Edits to a minibinder against a Methylobacterium NifU homolog

The binder covers a largely helical surface near the N terminus of its target, a Methylobacterium NifU homolog involved in Fe-S cluster formation. Alanines, leucines and a tyrosine make up much of this patch, alongside an aspartate and an arginine. All structures and binding effects described here are computed predictions, not experimental measurements.

Target sequence: MLDDIYNARILALAADIPRLGRLPAPAASASKHSKLCGSTVTVDLVTEGDTVTDFAHDVKACALGQAASSLMARHVVGASAEELRGLRETVRRMLKENGPAPEGKFADFAVLAPVRDFKARHASTLLTFDAVVDALDQVAAKTTVKTEAVPA

Starting binder, 94 residues: SEKLRIRKAKRAIRKIVKRRGKTIKVPEYKKTGSKVENAVNFFDDILKEIKKEFKDEKDEDFVFEILDEILDVIFKLLYGEEGEEEVDKKYGLN

The predicted pose of the binder on its target:
Amino acid sequence: MLDDIYNARILALAADIPRLGRLPAPAASASKHSKLCGSTVTVDLVTEGDTVTDFAHDVKACALGQAASSLMARHVVGASAEELRGLRETVRRMLKENGPAPEGKFADFAVLAPVRDFKARHASTLLTFDAVVDALDQVAAKTTVKTEAVPA
Amino acid sequence: SEKLRIRKAKRAIRKIVKRRGKTIKVPEYKKTGSKVENAVNFFDDILKEIKKEFKDEKDEDFVFEILDEILDVIFKLLYGEEGEEEVDKKYGLN
């Protein structure tokens, strides 16, 4: 069971997290934390239309949170908001509801599947996904006001 | 130096386990590949010892916290992340 979680891929991801830091002028930022383990993930992102074009994050997390953040940083740029919201829901269901692992462009996230057996680790593993969706929701709220006018 | 950091990592790992009332024989750190491969192999060998020593522990989160603390030491001292002073303070390594 622990061997399934602390496999070579998870450890390599946790050891080498891309895009650490903060963006100077993000379109949105979000922080999420887990009270249970004290982990905090802060994300900054920039979008063009519905697509993420730049990303940085500050990761103070356990190894699983670090691995999840590493995966996010490797896949988030070039993804649409719809795809990232879908990714977050797929991972949530995979962990909490025995749902299928992500496929296609997000197949790498399947490495997190064994975390489903450790409920106390679900929240810390999900922080990066929750933070990215929060930041994307902030961007959408700004954009929707400008672009959703009813034709007269 | 790397030799000093390896010795400090082994001491810290022993202290982490001892604080939880157990003792393990910390395996050798082997430099057979890249820094990532060496760190992963070292942790994998330690994981085997932890599973053996804590085989009767029913609280999986307790064991998970031990492993997280050990992994943090390995990353800060033995893989490219600077953290030697932080680890020295935390575990009294000088």

From the binder's second helix, Val36, Val40 and Phe43 together cover target Tyr6, Ala8, Leu11 and Ala12, while binder Lys51 forms a salt bridge with target Asp3. The binder's third helix supplies most of the other contacts. Each round edits the best design so far, called the working design, and is judged against it.

Round 1 tries F75K in the third helix, where binder Phe75 rests against target Ala14 and Ala15. The variant is predicted to lose affinity and is set aside. No reliable bound arrangement emerges, so there are no new contacts to read, but a charged amine is probably a poor partner for alanine methyl groups.

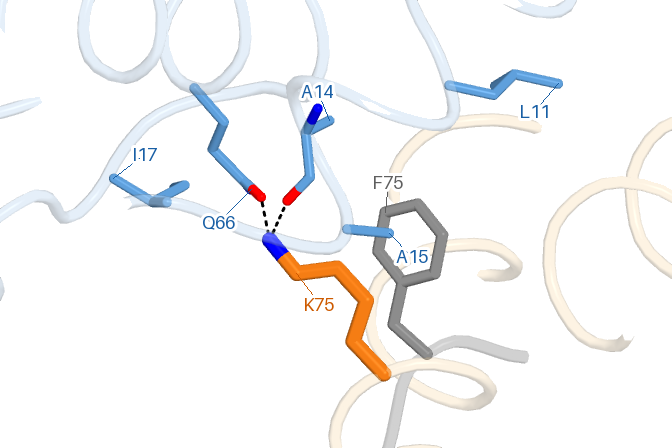
Binder edit F75K near target Ala14, Ala15 and Gln66, with the old side chain in gray, the new one in orange and target residues in blue. Here and below, any dashes link polar atoms that lie close in one sampled model; the text counts only contacts that most of the models share.

Round 2 makes F64Q in the same helix. Binder Phe64 sits among target Leu2, Ile5, Tyr6 and Arg121. The computed consequence for complex formation is a loss, and the starting design stays. The variant cannot be placed on the target with confidence; a polar amide may be costly to bury in these mostly nonpolar surroundings.

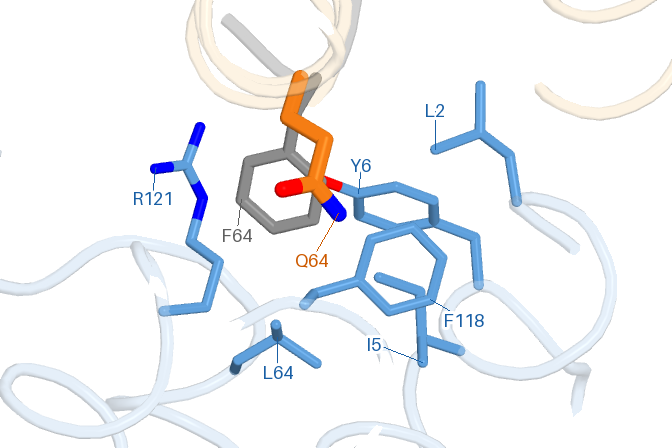
F64Q among target Leu2, Ile5, Tyr6 and Arg121.

Round 3 makes F64M, replacing the same ring against target Leu2, Ile5, Tyr6 and Arg121. Under this edit the interface is expected to become much stronger, and the variant becomes the working design. Binder Met64 touches target Leu2, Tyr6, Phe118 and Arg121 and makes a backbone hydrogen bond with target Tyr6. A flexible side chain that remains nonpolar plausibly fits here better than a rigid ring.

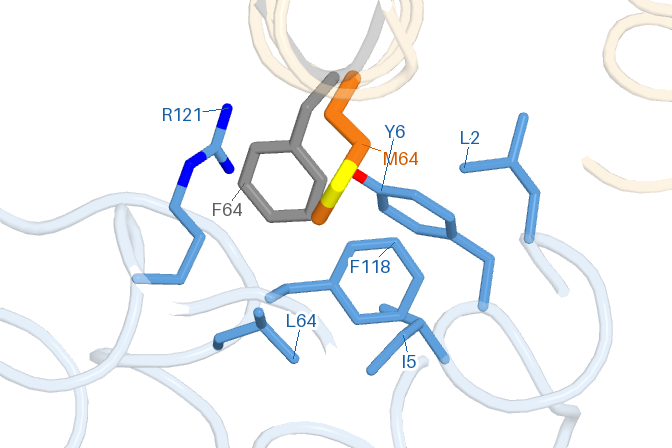
F64M among target Leu2, Tyr6, Phe118 and Arg121.

Round 4 tries L71M/Y79F. Binder Leu71, in the third helix, touches target Leu11, while binder Tyr79, in the following loop, lies against target Ala15 and Asp16 and hydrogen bonds to the latter. The variant is predicted to lose affinity, and neither edit is kept. The methionine reaches target Leu11 and Ala63, but the phenylalanine finds no lasting contact. Losing the loop's hold may be the cost, though the two effects cannot be separated.

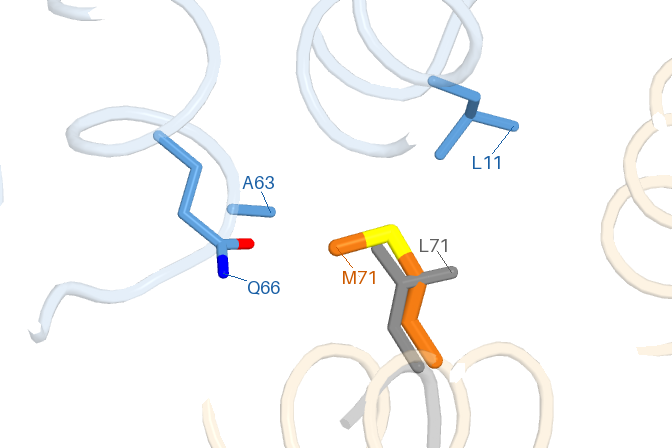
L71M beside target Leu11, Ala63 and Gln66.

Round 5 makes D61F in the third helix, where binder Asp61 only grazes target Ala120 and Arg121. For complex formation, the modelled result is a loss, so the aspartate stays. The new ring does contact target Ala120, but that probably fails to repay the removal of a negative charge near the arginine.

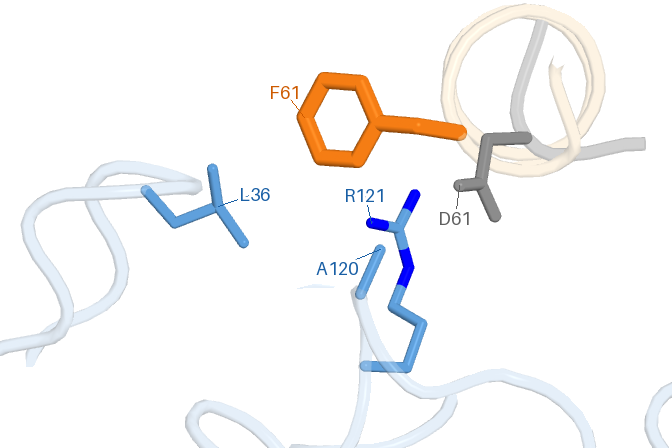
D61F beside target Leu36, Ala120 and Arg121.

Round 6 makes E65D one turn along, where binder Glu65 has only marginal contact with target Arg121. The interface is predicted to become stronger, and E65D joins F64M in the working design. Binder Asp65 forms a salt bridge with that arginine. Since the charge is unchanged, the likely benefit is geometric, with the shorter side chain placing its carboxylate better.

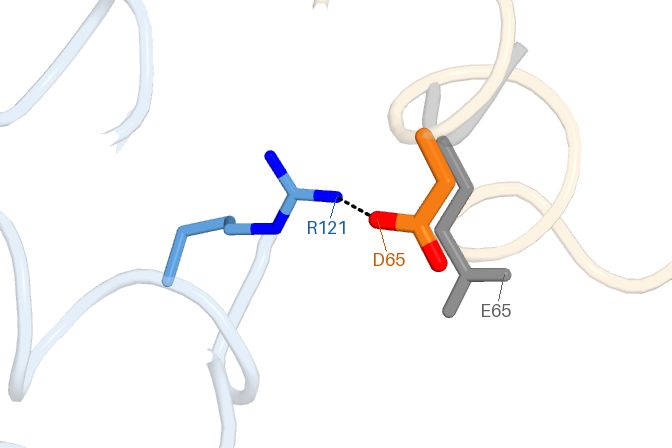
E65D beside target Arg121.

Round 7 tries M64E/L71F. Binder Met64 contacts target Leu2, Tyr6, Phe118 and Arg121, and binder Leu71 contacts target Leu11. The variant is expected to lose a great deal of affinity and is dropped. Its bound position is too uncertain to interpret. A buried carboxylate is a plausible cause, but the bulkier ring could also contribute.

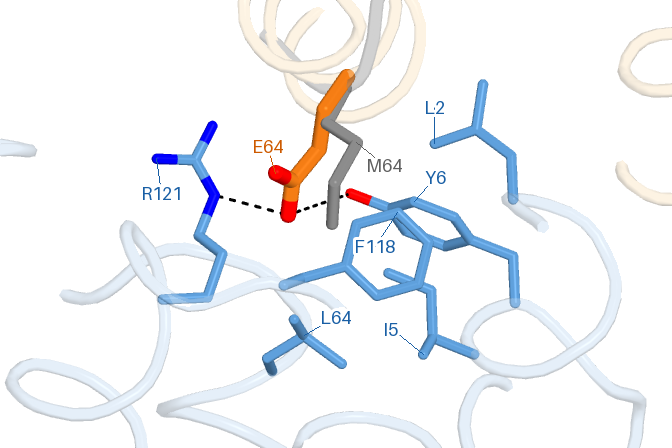
M64E among target Leu2, Tyr6, Phe118 and Arg121.

Round 8 applies F75K to the current working design, where binder Phe75 still covers target Ala14 and Ala15. The computed effect on complex formation is a large loss, and the phenylalanine stays. The lysine touches both alanines and hydrogen bonds to target Gln66 and the backbone of target Ala14, while binder Asp68 gains a hydrogen bond to the backbone of target Ala63. These bonds apparently do not offset stripping water from a charged group.

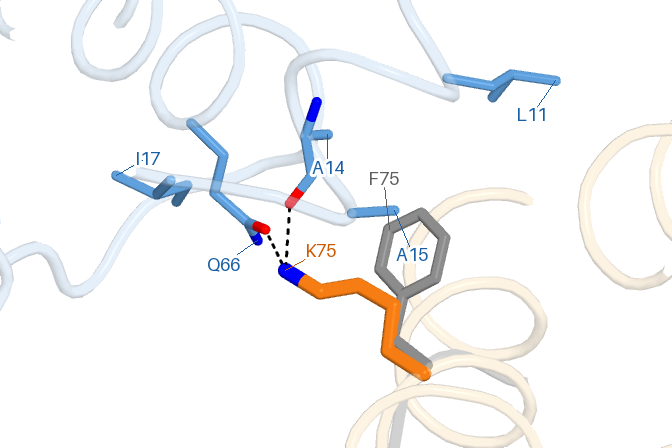
F75K beside target Leu11, Ala14, Ala15 and Gln66.

Round 9 makes F75R, replacing the same ring over target Ala14 and Ala15. Under this edit the modelled interface becomes much weaker, and the working design is unchanged. The arginine only brushes target Gln66, and binder Val40 loses contact with target Ala8. As with lysine, a positive charge seems ill suited to this nonpolar patch.

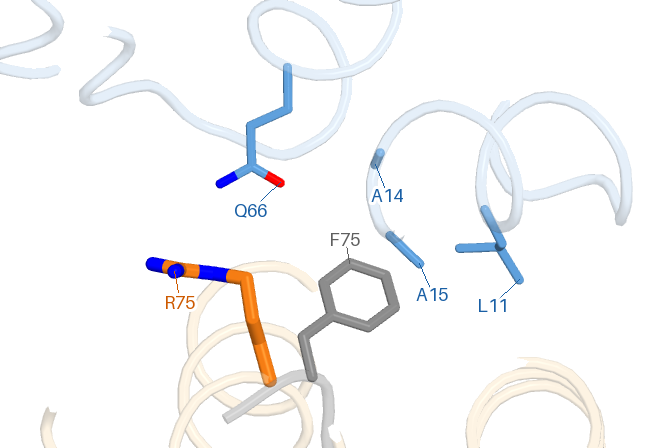
F75R beside target Ala14, Ala15 and Gln66.

Round 10 tries D44L/Y79L. Binder Asp44, in the second helix, scarcely reaches target Tyr6 and Leu11, and binder Tyr79 lies against target Ala15 and Asp16. The variant is predicted to gain a great deal of affinity, and both edits are carried forward. Binder Leu44 settles against target Ala8 and Leu11, and binder Leu79 against target Ala15. Elsewhere, binder Lys51 and Met64 gain contact with target Asp3 and Ile5 respectively, while binder Val36 eases off target Ala12. Wider nonpolar coverage is the likely reason, though neither edit can be credited alone.

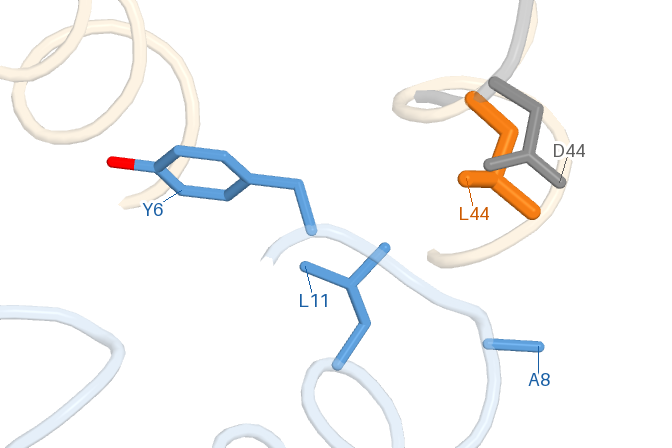
D44L beside target Tyr6, Ala8 and Leu11.

Round 11 makes F43Y in the second helix, where binder Phe43 meets target Tyr6 and Leu11. The predicted consequence for complex formation is a large loss, and the edit is discarded. The tyrosine touches the same residues, so the contacts do not explain the result. One possibility is that its hydroxyl is buried without a partner.

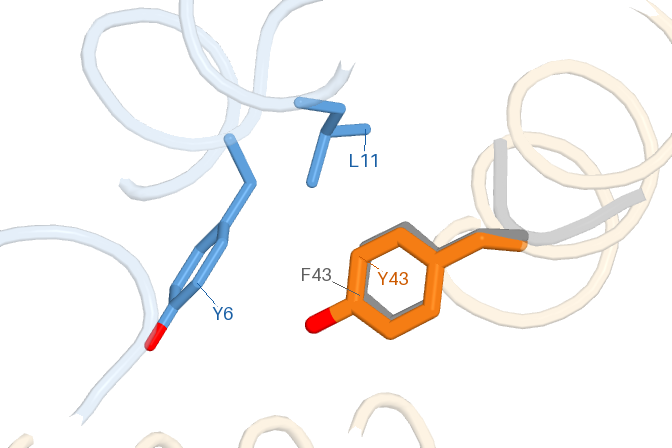
F43Y beside target Tyr6 and Leu11.

Round 12 makes E60L in the third helix, where binder Glu60 leans on target Phe118. The interface is expected to become neither stronger nor weaker, and the glutamate stays. The leucine keeps that contact and adds target Met1, while binder Met64 loses target Ile5. The changes may roughly cancel.

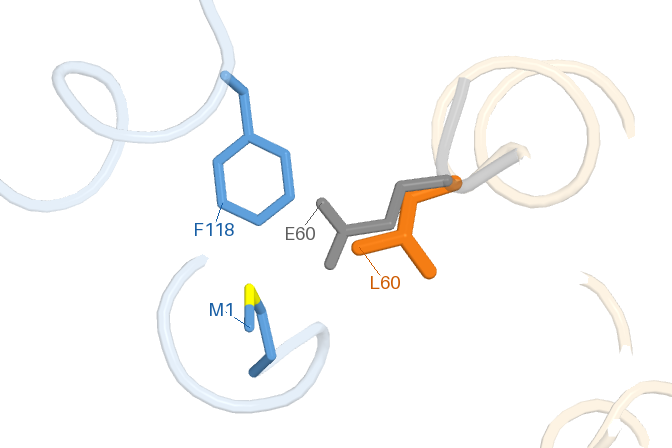
E60L beside target Met1 and Phe118.

Round 13 makes V36D in the second helix, where binder Val36 now only skims target Ala12 and Ala15. The variant is predicted to keep about the same affinity and is not adopted. The aspartate lies near the like charge of target Asp16, and binder Val40 loses target Ala8. This position is probably peripheral enough for water to soften the repulsion.

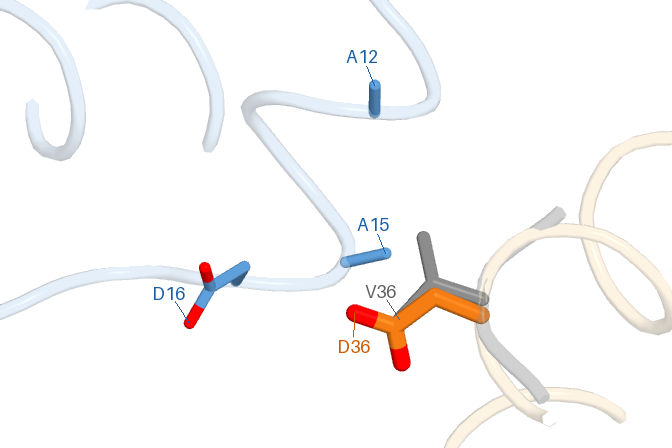
V36D beside target Ala12, Ala15 and Asp16.

Round 14 makes E81D at binder Glu81, a loop residue in faint contact with target Ala14, Ala15 and Gln66. Computed complex formation shows essentially no difference, and the working design stands. The aspartate has no persistent target contact, although binder Asp68 gains a hydrogen bond to the backbone of target Ala63. This loop position appears to contribute little.

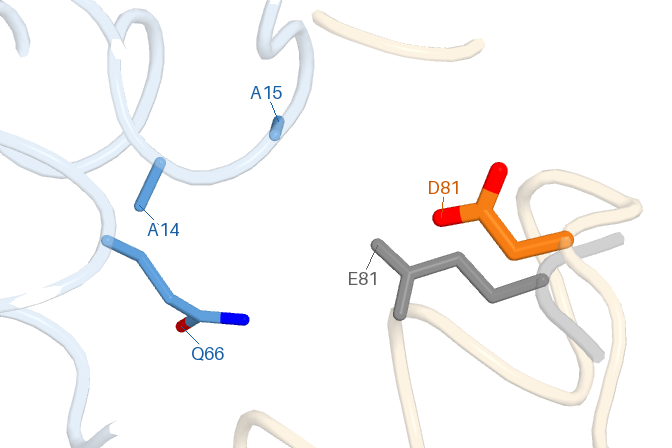
E81D near target Ala14, Ala15 and Gln66.

Round 15 makes F43L, replacing the binder ring that meets target Tyr6 and Leu11. Under this edit the modelled interface is about as strong as before, and the phenylalanine is retained. The leucine touches only target Leu11, which binder Leu71 releases. Binder Val40 and Leu44 pick up target Ala12 and Asn7 respectively, and binder Asp68 hydrogen bonds to the backbone of target Ala63. Small adjustments seem to compensate for a smaller nonpolar side chain.

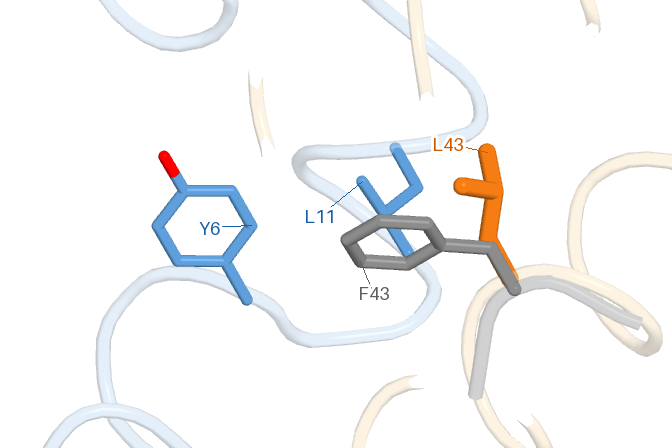
F43L beside target Tyr6 and Leu11.

Round 16 makes F75I, where binder Phe75 now contacts target Ala14, Ala15 and Gln66. The variant is expected to roughly match the working design in affinity and is not taken forward. The isoleucine retains only target Ala15. Binder Val36 and Val40 gain target Ala12, binder Asp68 bonds to the backbone of target Ala63, and binder Leu44 loses target Ala8. Set beside lysine and arginine, this suggests that nonpolar character matters more here than aromaticity.

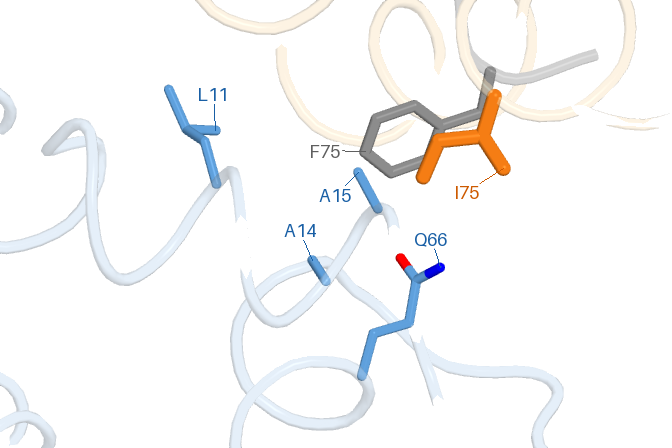
F75I beside target Leu11, Ala14, Ala15 and Gln66.

The best design overall is the one from round 10, carrying D44L/F64M/E65D/Y79L. It is predicted to bind far better than the start, and its interface is modelled with confidence.

Final sequence: SEKLRIRKAKRAIRKIVKRRGKTIKVPEYKKTGSKVENAVNFFLDILKEIKKEFKDEKDEDFVMDILDEILDVIFKLLLGEEGEEEVDKKYGLN

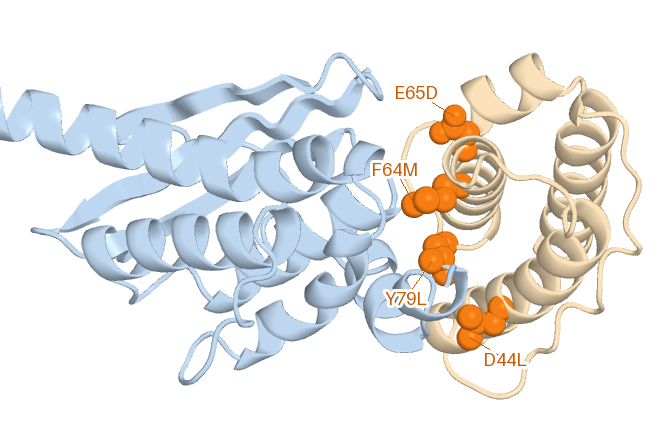
The whole final complex, with the target in pale blue, the binder in pale orange and the side chains that differ from the start as orange spheres.

The predictions favor a binder that lays nonpolar side chains along the target's N-terminal helical surface. Binder Val40, Phe43, Leu44 and Leu71 gather around target Leu11, and binder Phe75 and Leu79 cover target Ala15, though the leucines at 44 and 79 are supported only as a pair. Binder position 64 does best, among the residues tried, with a flexible methionine spanning target Leu2, Ile5, Tyr6, Phe118 and Arg121. Binder position 43 accepts phenylalanine or leucine, and position 75 phenylalanine or isoleucine.

Around this core, the predictions favor complementary charges. Binder Asp61, Asp65 and Asp68 pair with target Arg121, the last also hydrogen bonding to target Tyr6, and binder Lys51 pairs with target Asp3. Binder positions 36, 60 and 81 tolerate the edits tried. The changes to avoid on the binder are a positive charge at 75, a polar side chain at 64, an added hydroxyl at 43, and an aromatic ring in place of the acid at 61.